# Reading a nanobody interface on a GIY-YIG nuclease family protein

The surface this nanobody covers is a patch of strands, loops and helix edges on a GIY-YIG nuclease family protein from Robiginitomaculaceae. The structures here are computed, so read every effect on binding as a prediction too.

Target sequence: MTVLTFWTYIITNHKLGALYTGHTDNIGYRMEQHIHGEFEGFSQKYGLKHLVWFEPFGSRHEAFVRERQIKNWNRQWKLNLIEAFNPLWLDLHRVPYWPLPDPEAFPKQYDACLKHRVDPALRRDERRFRR

Starting nanobody: QVQLVESGGGLVQPGGSLRLSCAASGSISGFYRMGWYRQAPGEQRESVASMTMNGFTTYADSVKGRFTISRDNAKNTVALQMNSLKPEDTAVYYCHADRIIRFEVYMYWGQGTQVTVSS

Numbering runs sequentially along each chain, with no antibody scheme. All swaps are in the binder, and the baseline is the best design so far.

## Candidate 1: G30S + Y32F

In CDR1, G30 makes a backbone hydrogen bond with target P99, and Y32 rests against target P56 and F85. So here's the deal with this variant: it is predicted to bind worse.

S30 touches target P99 without that bond, F32 trades target F85 for F54, and binder S29 leaves target Y97. The loop may have little room for a side chain at position 30, though either swap could be responsible.

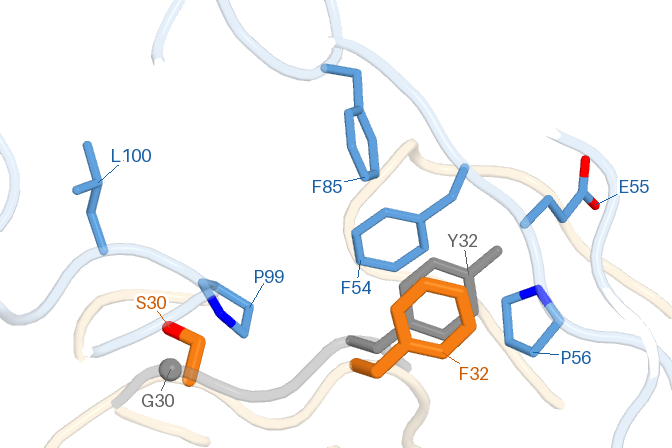
G30S and Y32F near target F54, P56, F85 and P99, with old side chains gray, new ones orange and target residues blue. Here and below, any dashes link polar atoms that lie close in one sampled model; a bond that most other predictions lack is treated as absent in the text.

## Candidate 2: I28M + S29R + Y106F

CDR1's I28 nestles among target Y97, P101, F106 and Q109, and its neighbor S29 also meets target Y97. CDR3's Y106 has no steady partner. With these swaps included, expect the binder to underperform the baseline badly.

No reliable bound arrangement emerges. A flexible methionine and a long, charged arginine might disrupt CDR1's fit.

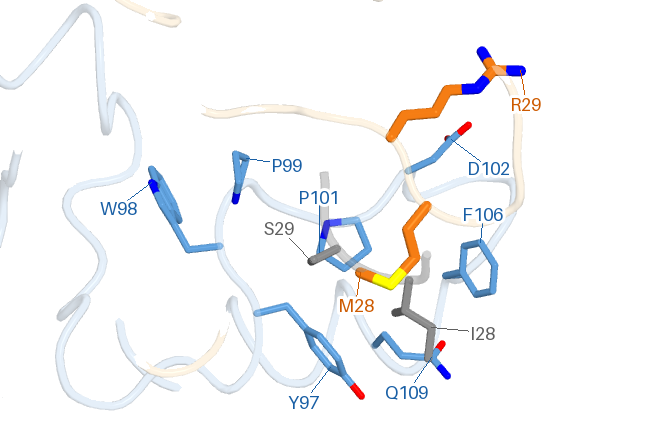
I28M and S29R with target Y97, P101, F106 and Q109.

## Candidate 3: F56V + M107V

Neither F56 in CDR2 nor M107 in CDR3 holds a steady target contact. The sequence containing both swaps is predicted to bind more tightly, and becomes the baseline.

V56 stays off the interface, V107 grazes target M1 and V3, and binder V105 gains a backbone hydrogen bond with target V3. Valine favors an extended backbone, which may help CDR3 line up with the target's N-terminus, but neither swap is tested alone.

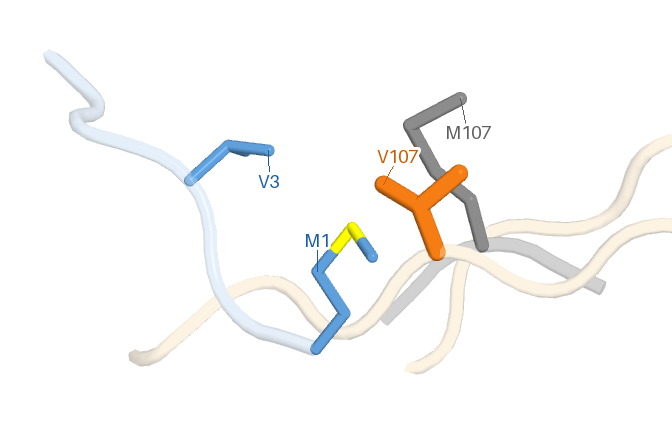
M107V beside target M1 and V3.

## Candidate 4: F31Y + V107D

F31 in CDR1 brushes target P99, while V107 lightly meets target M1 and V3. Against the target, this variant is modelled to perform far worse than the baseline.

Y31 still brushes target P99, but D107 has no steady contact. The backbone bonds from binder G30 and V105 both go. A carboxylate beside nonpolar side chains seems the likelier culprit.

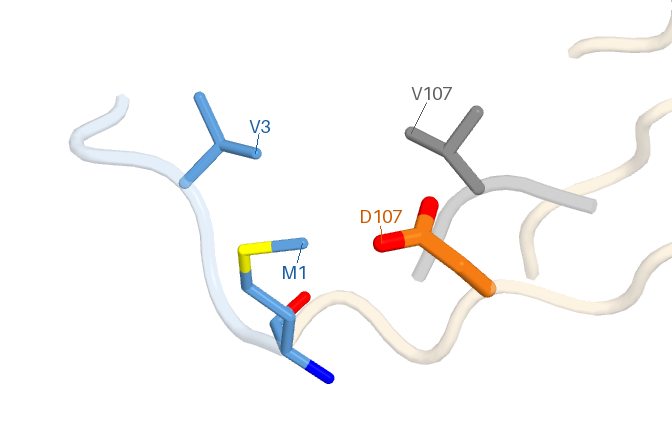
V107D beside target M1 and V3.

## Candidate 5: R33T + F103Y + V105S

CDR1's R33 skims target P56. In CDR3, F103 sits among target W7, I27, L51, F54 and H93, while V105 bonds to target V3 and leans on target T5 and W7. Make these swaps, and what follows is a large predicted impairment.

The complex is too uncertain to read contacts from. Adding hydroxyls to this largely hydrophobic area may be costly, though R33T could contribute.

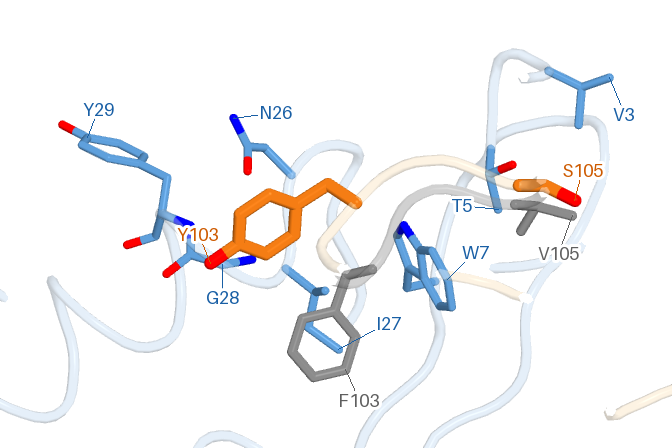
F103Y and V105S laid onto the earlier design's pose, near target V3, T5, W7 and I27.

## Candidate 6: M53F + E104T + V105L

CDR2's M53 lies against target F85, W98 and P99. In CDR3, E104 touches target T2, and V105 engages target V3, T5 and W7. Per the model, this trio probably boosts affinity a great deal, and it becomes the baseline.

F53 and T104 keep the same partners. L105 retains the backbone bond, but now packs against target V3 in place of T5 and W7. A rigid phenyl at position 53 plausibly suits the surrounding rings better than methionine does, although the gain belongs to the set.

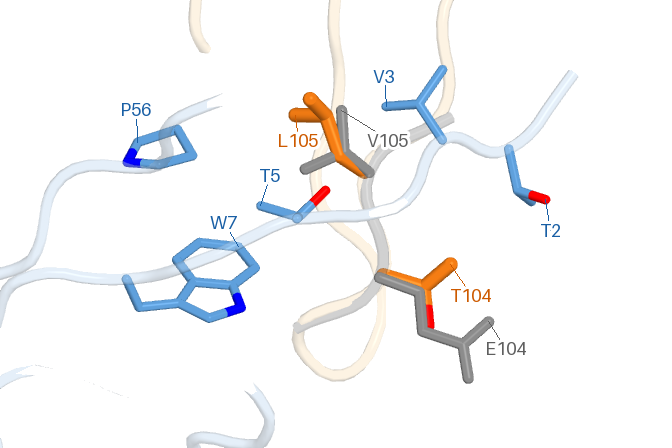
E104T and V105L near target T2, V3, T5 and W7.

## Candidate 7: F103Q + L105V

F103 occupies the pocket around target W7, and L105 lies along target V3. Here's the deal with this pair: predicted binding is worse.

Q103 keeps target I27 and hydrogen-bonds to target H93 and the G28 backbone, but gives up target W7, L51 and F54. V105 keeps its backbone bond and reaches target T5 and W7 again. The new polar bonds apparently don't repay the lost aromatic packing, though the valine may also cost something.

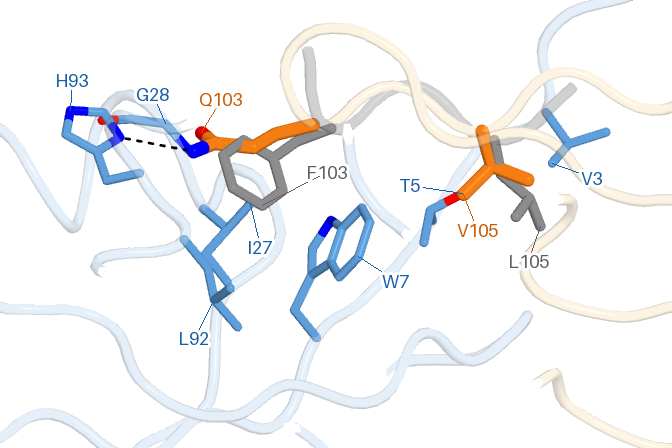
F103Q and L105V near target V3, W7, I27, G28 and H93.

## Candidate 8: S27N + Y32N + F103S

CDR1's S27 grazes target F106, Y32 rests on target P56, and F103 fills its pocket. As long as these swaps are included, the binder is expected to fall far short of the baseline.

N27 settles against target F106, N32 makes only glancing contacts, and S103 is left with a hydrogen bond to target H93. Binder I28 loses target Y97, P101 and F106, with binder S29 picking up the latter two. An emptied pocket and a shifted CDR1 could both hurt.

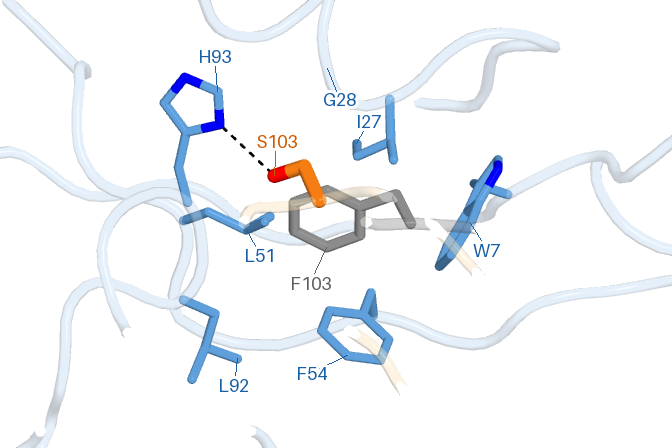
F103S among target W7, I27, L51, F54 and H93.

## Candidate 9: S29G + F31R

S29 touches target Y97, and F31 only just reaches target P99. The sequence containing these swaps is computed to bind far more loosely.

There is no dependable pose to explain why. Perhaps glycine loosens CDR1, or the ring at position 31 normally supports the loop's shape.

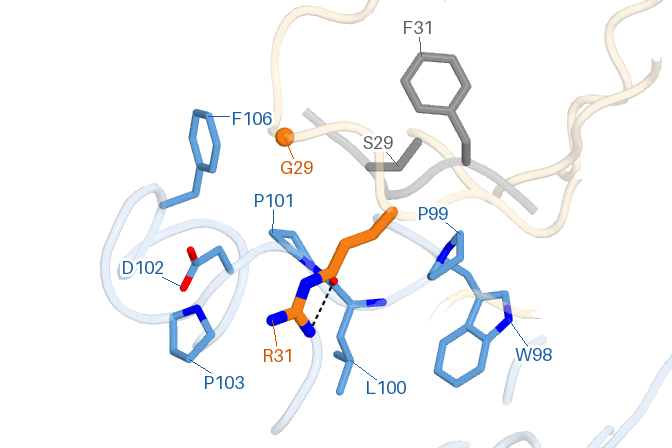
S29G and F31R with target W98, P99, P101 and F106.

## Candidate 10: I28Y + Y32M

I28 sits among target Y97, P101, F106 and Q109, and Y32 covers target P56. Against the target, this variant's predicted performance is far below the baseline's.

Y28 loses target P101, M32 moves to target F54, F85 and P99, and binder G30 loses its backbone bond. Tyrosine may be too bulky for the isoleucine's niche, displacing the loop.

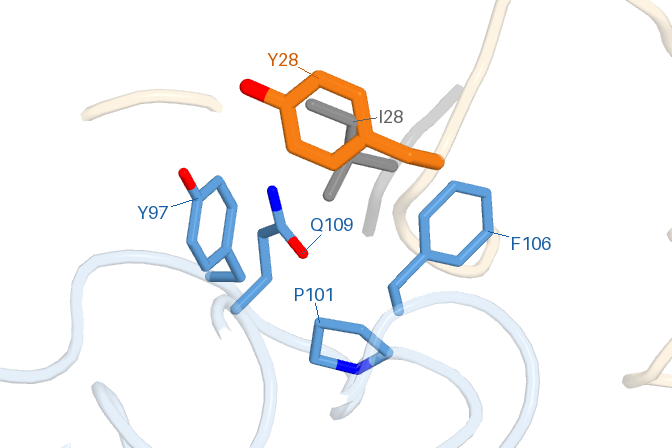
I28Y among target Y97, P101, F106 and Q109.

## Candidate 11: Y32M + N54E

Y32 contacts target P56. CDR2's N54 hydrogen-bonds to the backbone of target A84 and leans on target F85. Change both, and what follows for predicted binding is essentially no net effect, so the baseline stays.

M32 spreads across target F54, P56, F85 and P99. E54 touches target A84 and F85 without the hydrogen bond. Unless the swaps offset each other, both are tolerated, which points toward I28Y as the trouble in candidate 10.

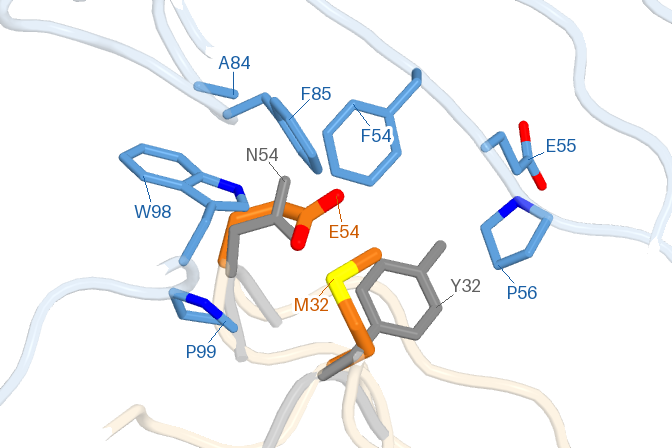
Y32M and N54E near target F54, P56, A84, F85 and P99.

## Candidate 12: G30Y + F53V + N54I

G30 bonds to target P99, F53 lies against target F85, W98 and P99, and N54 engages target A84 and F85. Per the model, these swaps probably lower affinity sharply.

Y30 merely skims target P99, V53 loses target F85 and W98, and I54 keeps its neighbors but not the hydrogen bond. Valine is likely too short to reach those rings, and tyrosine may crowd CDR1.

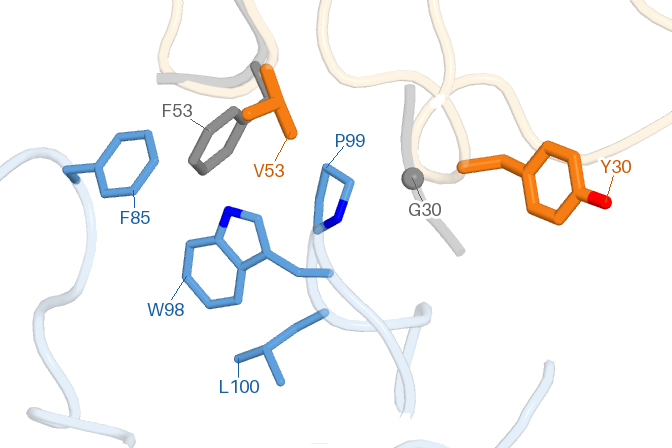
G30Y and F53V near target F85, W98 and P99.

## Candidate 13: F103G + T104I + L105V

F103 holds the pocket by target W7, T104 touches target T2, and L105 pairs with target V3. So here's the deal this time: the variant is expected to bind worse.

G103 scarcely reaches target W7 and I27, I104 has no steady partner, and V105 rests on target W7. CDR3's backbone bonds to target M1 and V3 disappear. Extra packing by binder Y32 and I100 may cushion the loss of both the ring and the pairing.

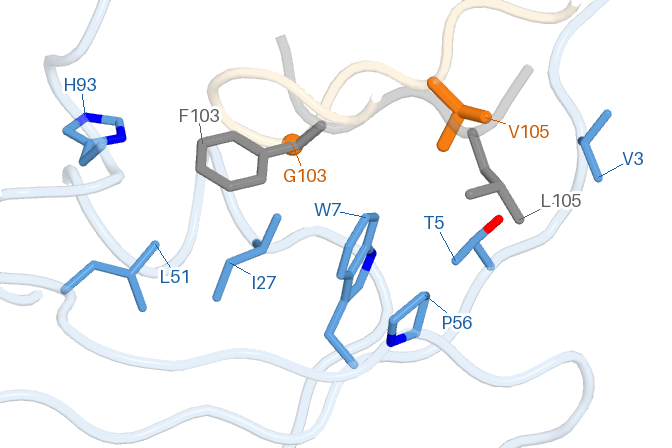
F103G and L105V near target V3, W7, I27 and H93.

## Candidate 14: S27T + F31Y

S27 and F31 make light contact with target F106 and P99, respectively. Against the target, this variant is predicted to perform on par with the baseline, which is retained.

Both light contacts persist. Binder S29 shifts from target Y97 to P99, and binder G30 loses its backbone bond, so that bond seems dispensable. Tolerance of F31Y also strengthens the case against V107D in candidate 4.

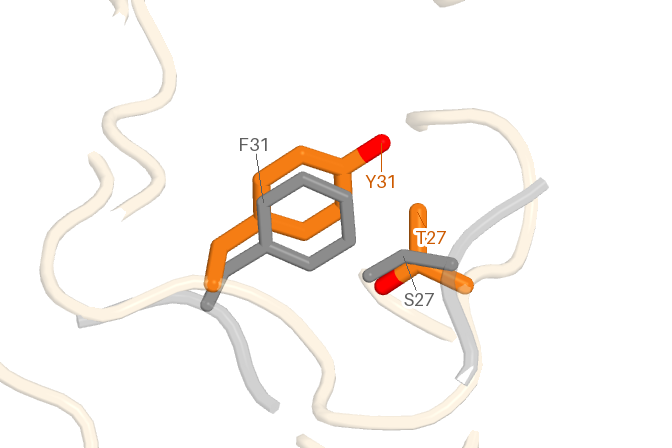
S27T and F31Y, with no target residue close enough to draw.

## Candidate 15: S29I + N54L + V107L

S29 meets target Y97, and N54 engages target A84 and F85. V107 shares a backbone bond with target M1 and touches target V3. The sequence containing these swaps is predicted to bind much more loosely.

No trustworthy pose results, so the cause stays open. Every candidate replacing S29 ends this way, hinting that serine matters there, though it never changes alone.

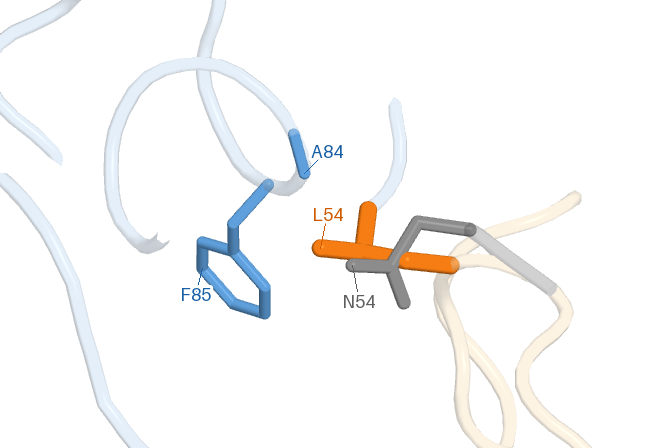
N54L laid onto the earlier design's pose, beside target A84 and F85.

## What this target wants

Candidate 6 ranks highest, carrying M53F + F56V + E104T + V105L + M107V, and is predicted to bind far better than the start, with a confidently modelled interface.

Final sequence: QVQLVESGGGLVQPGGSLRLSCAASGSISGFYRMGWYRQAPGEQRESVASMTFNGVTTYADSVKGRFTISRDNAKNTVALQMNSLKPEDTAVYYCHADRIIRFTLYVYWGQGTQVTVSS

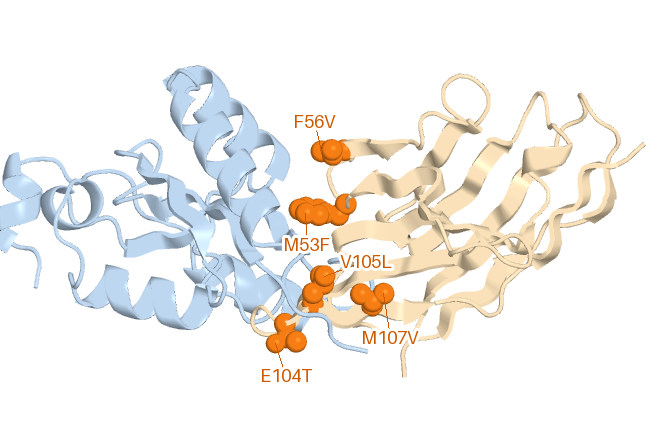
The final complex, with the target pale blue, the binder pale orange and side chains that differ from the start as orange spheres.

The predictions favor phenylalanine at two binder positions: 103, in the pocket of target W7, I27, L51, F54 and H93, and 53, against target F85, W98 and P99. They also favor CDR3 pairing its backbone with target M1 and V3, with threonine at binder position 104 and nonpolar leucine and valine at 105 and 107. In CDR1, they prefer I28 followed by small S29 and G30.

Binder positions 27, 31, 32 and 54 appear to have some latitude, accepting threonine, tyrosine, methionine and glutamate, respectively. Since the swaps come in groups, the warnings are inferences: the predictions disfavor extra bulk at 28 through 30, a short side chain at 53, small or polar replacements at 103, and a negative charge at 107.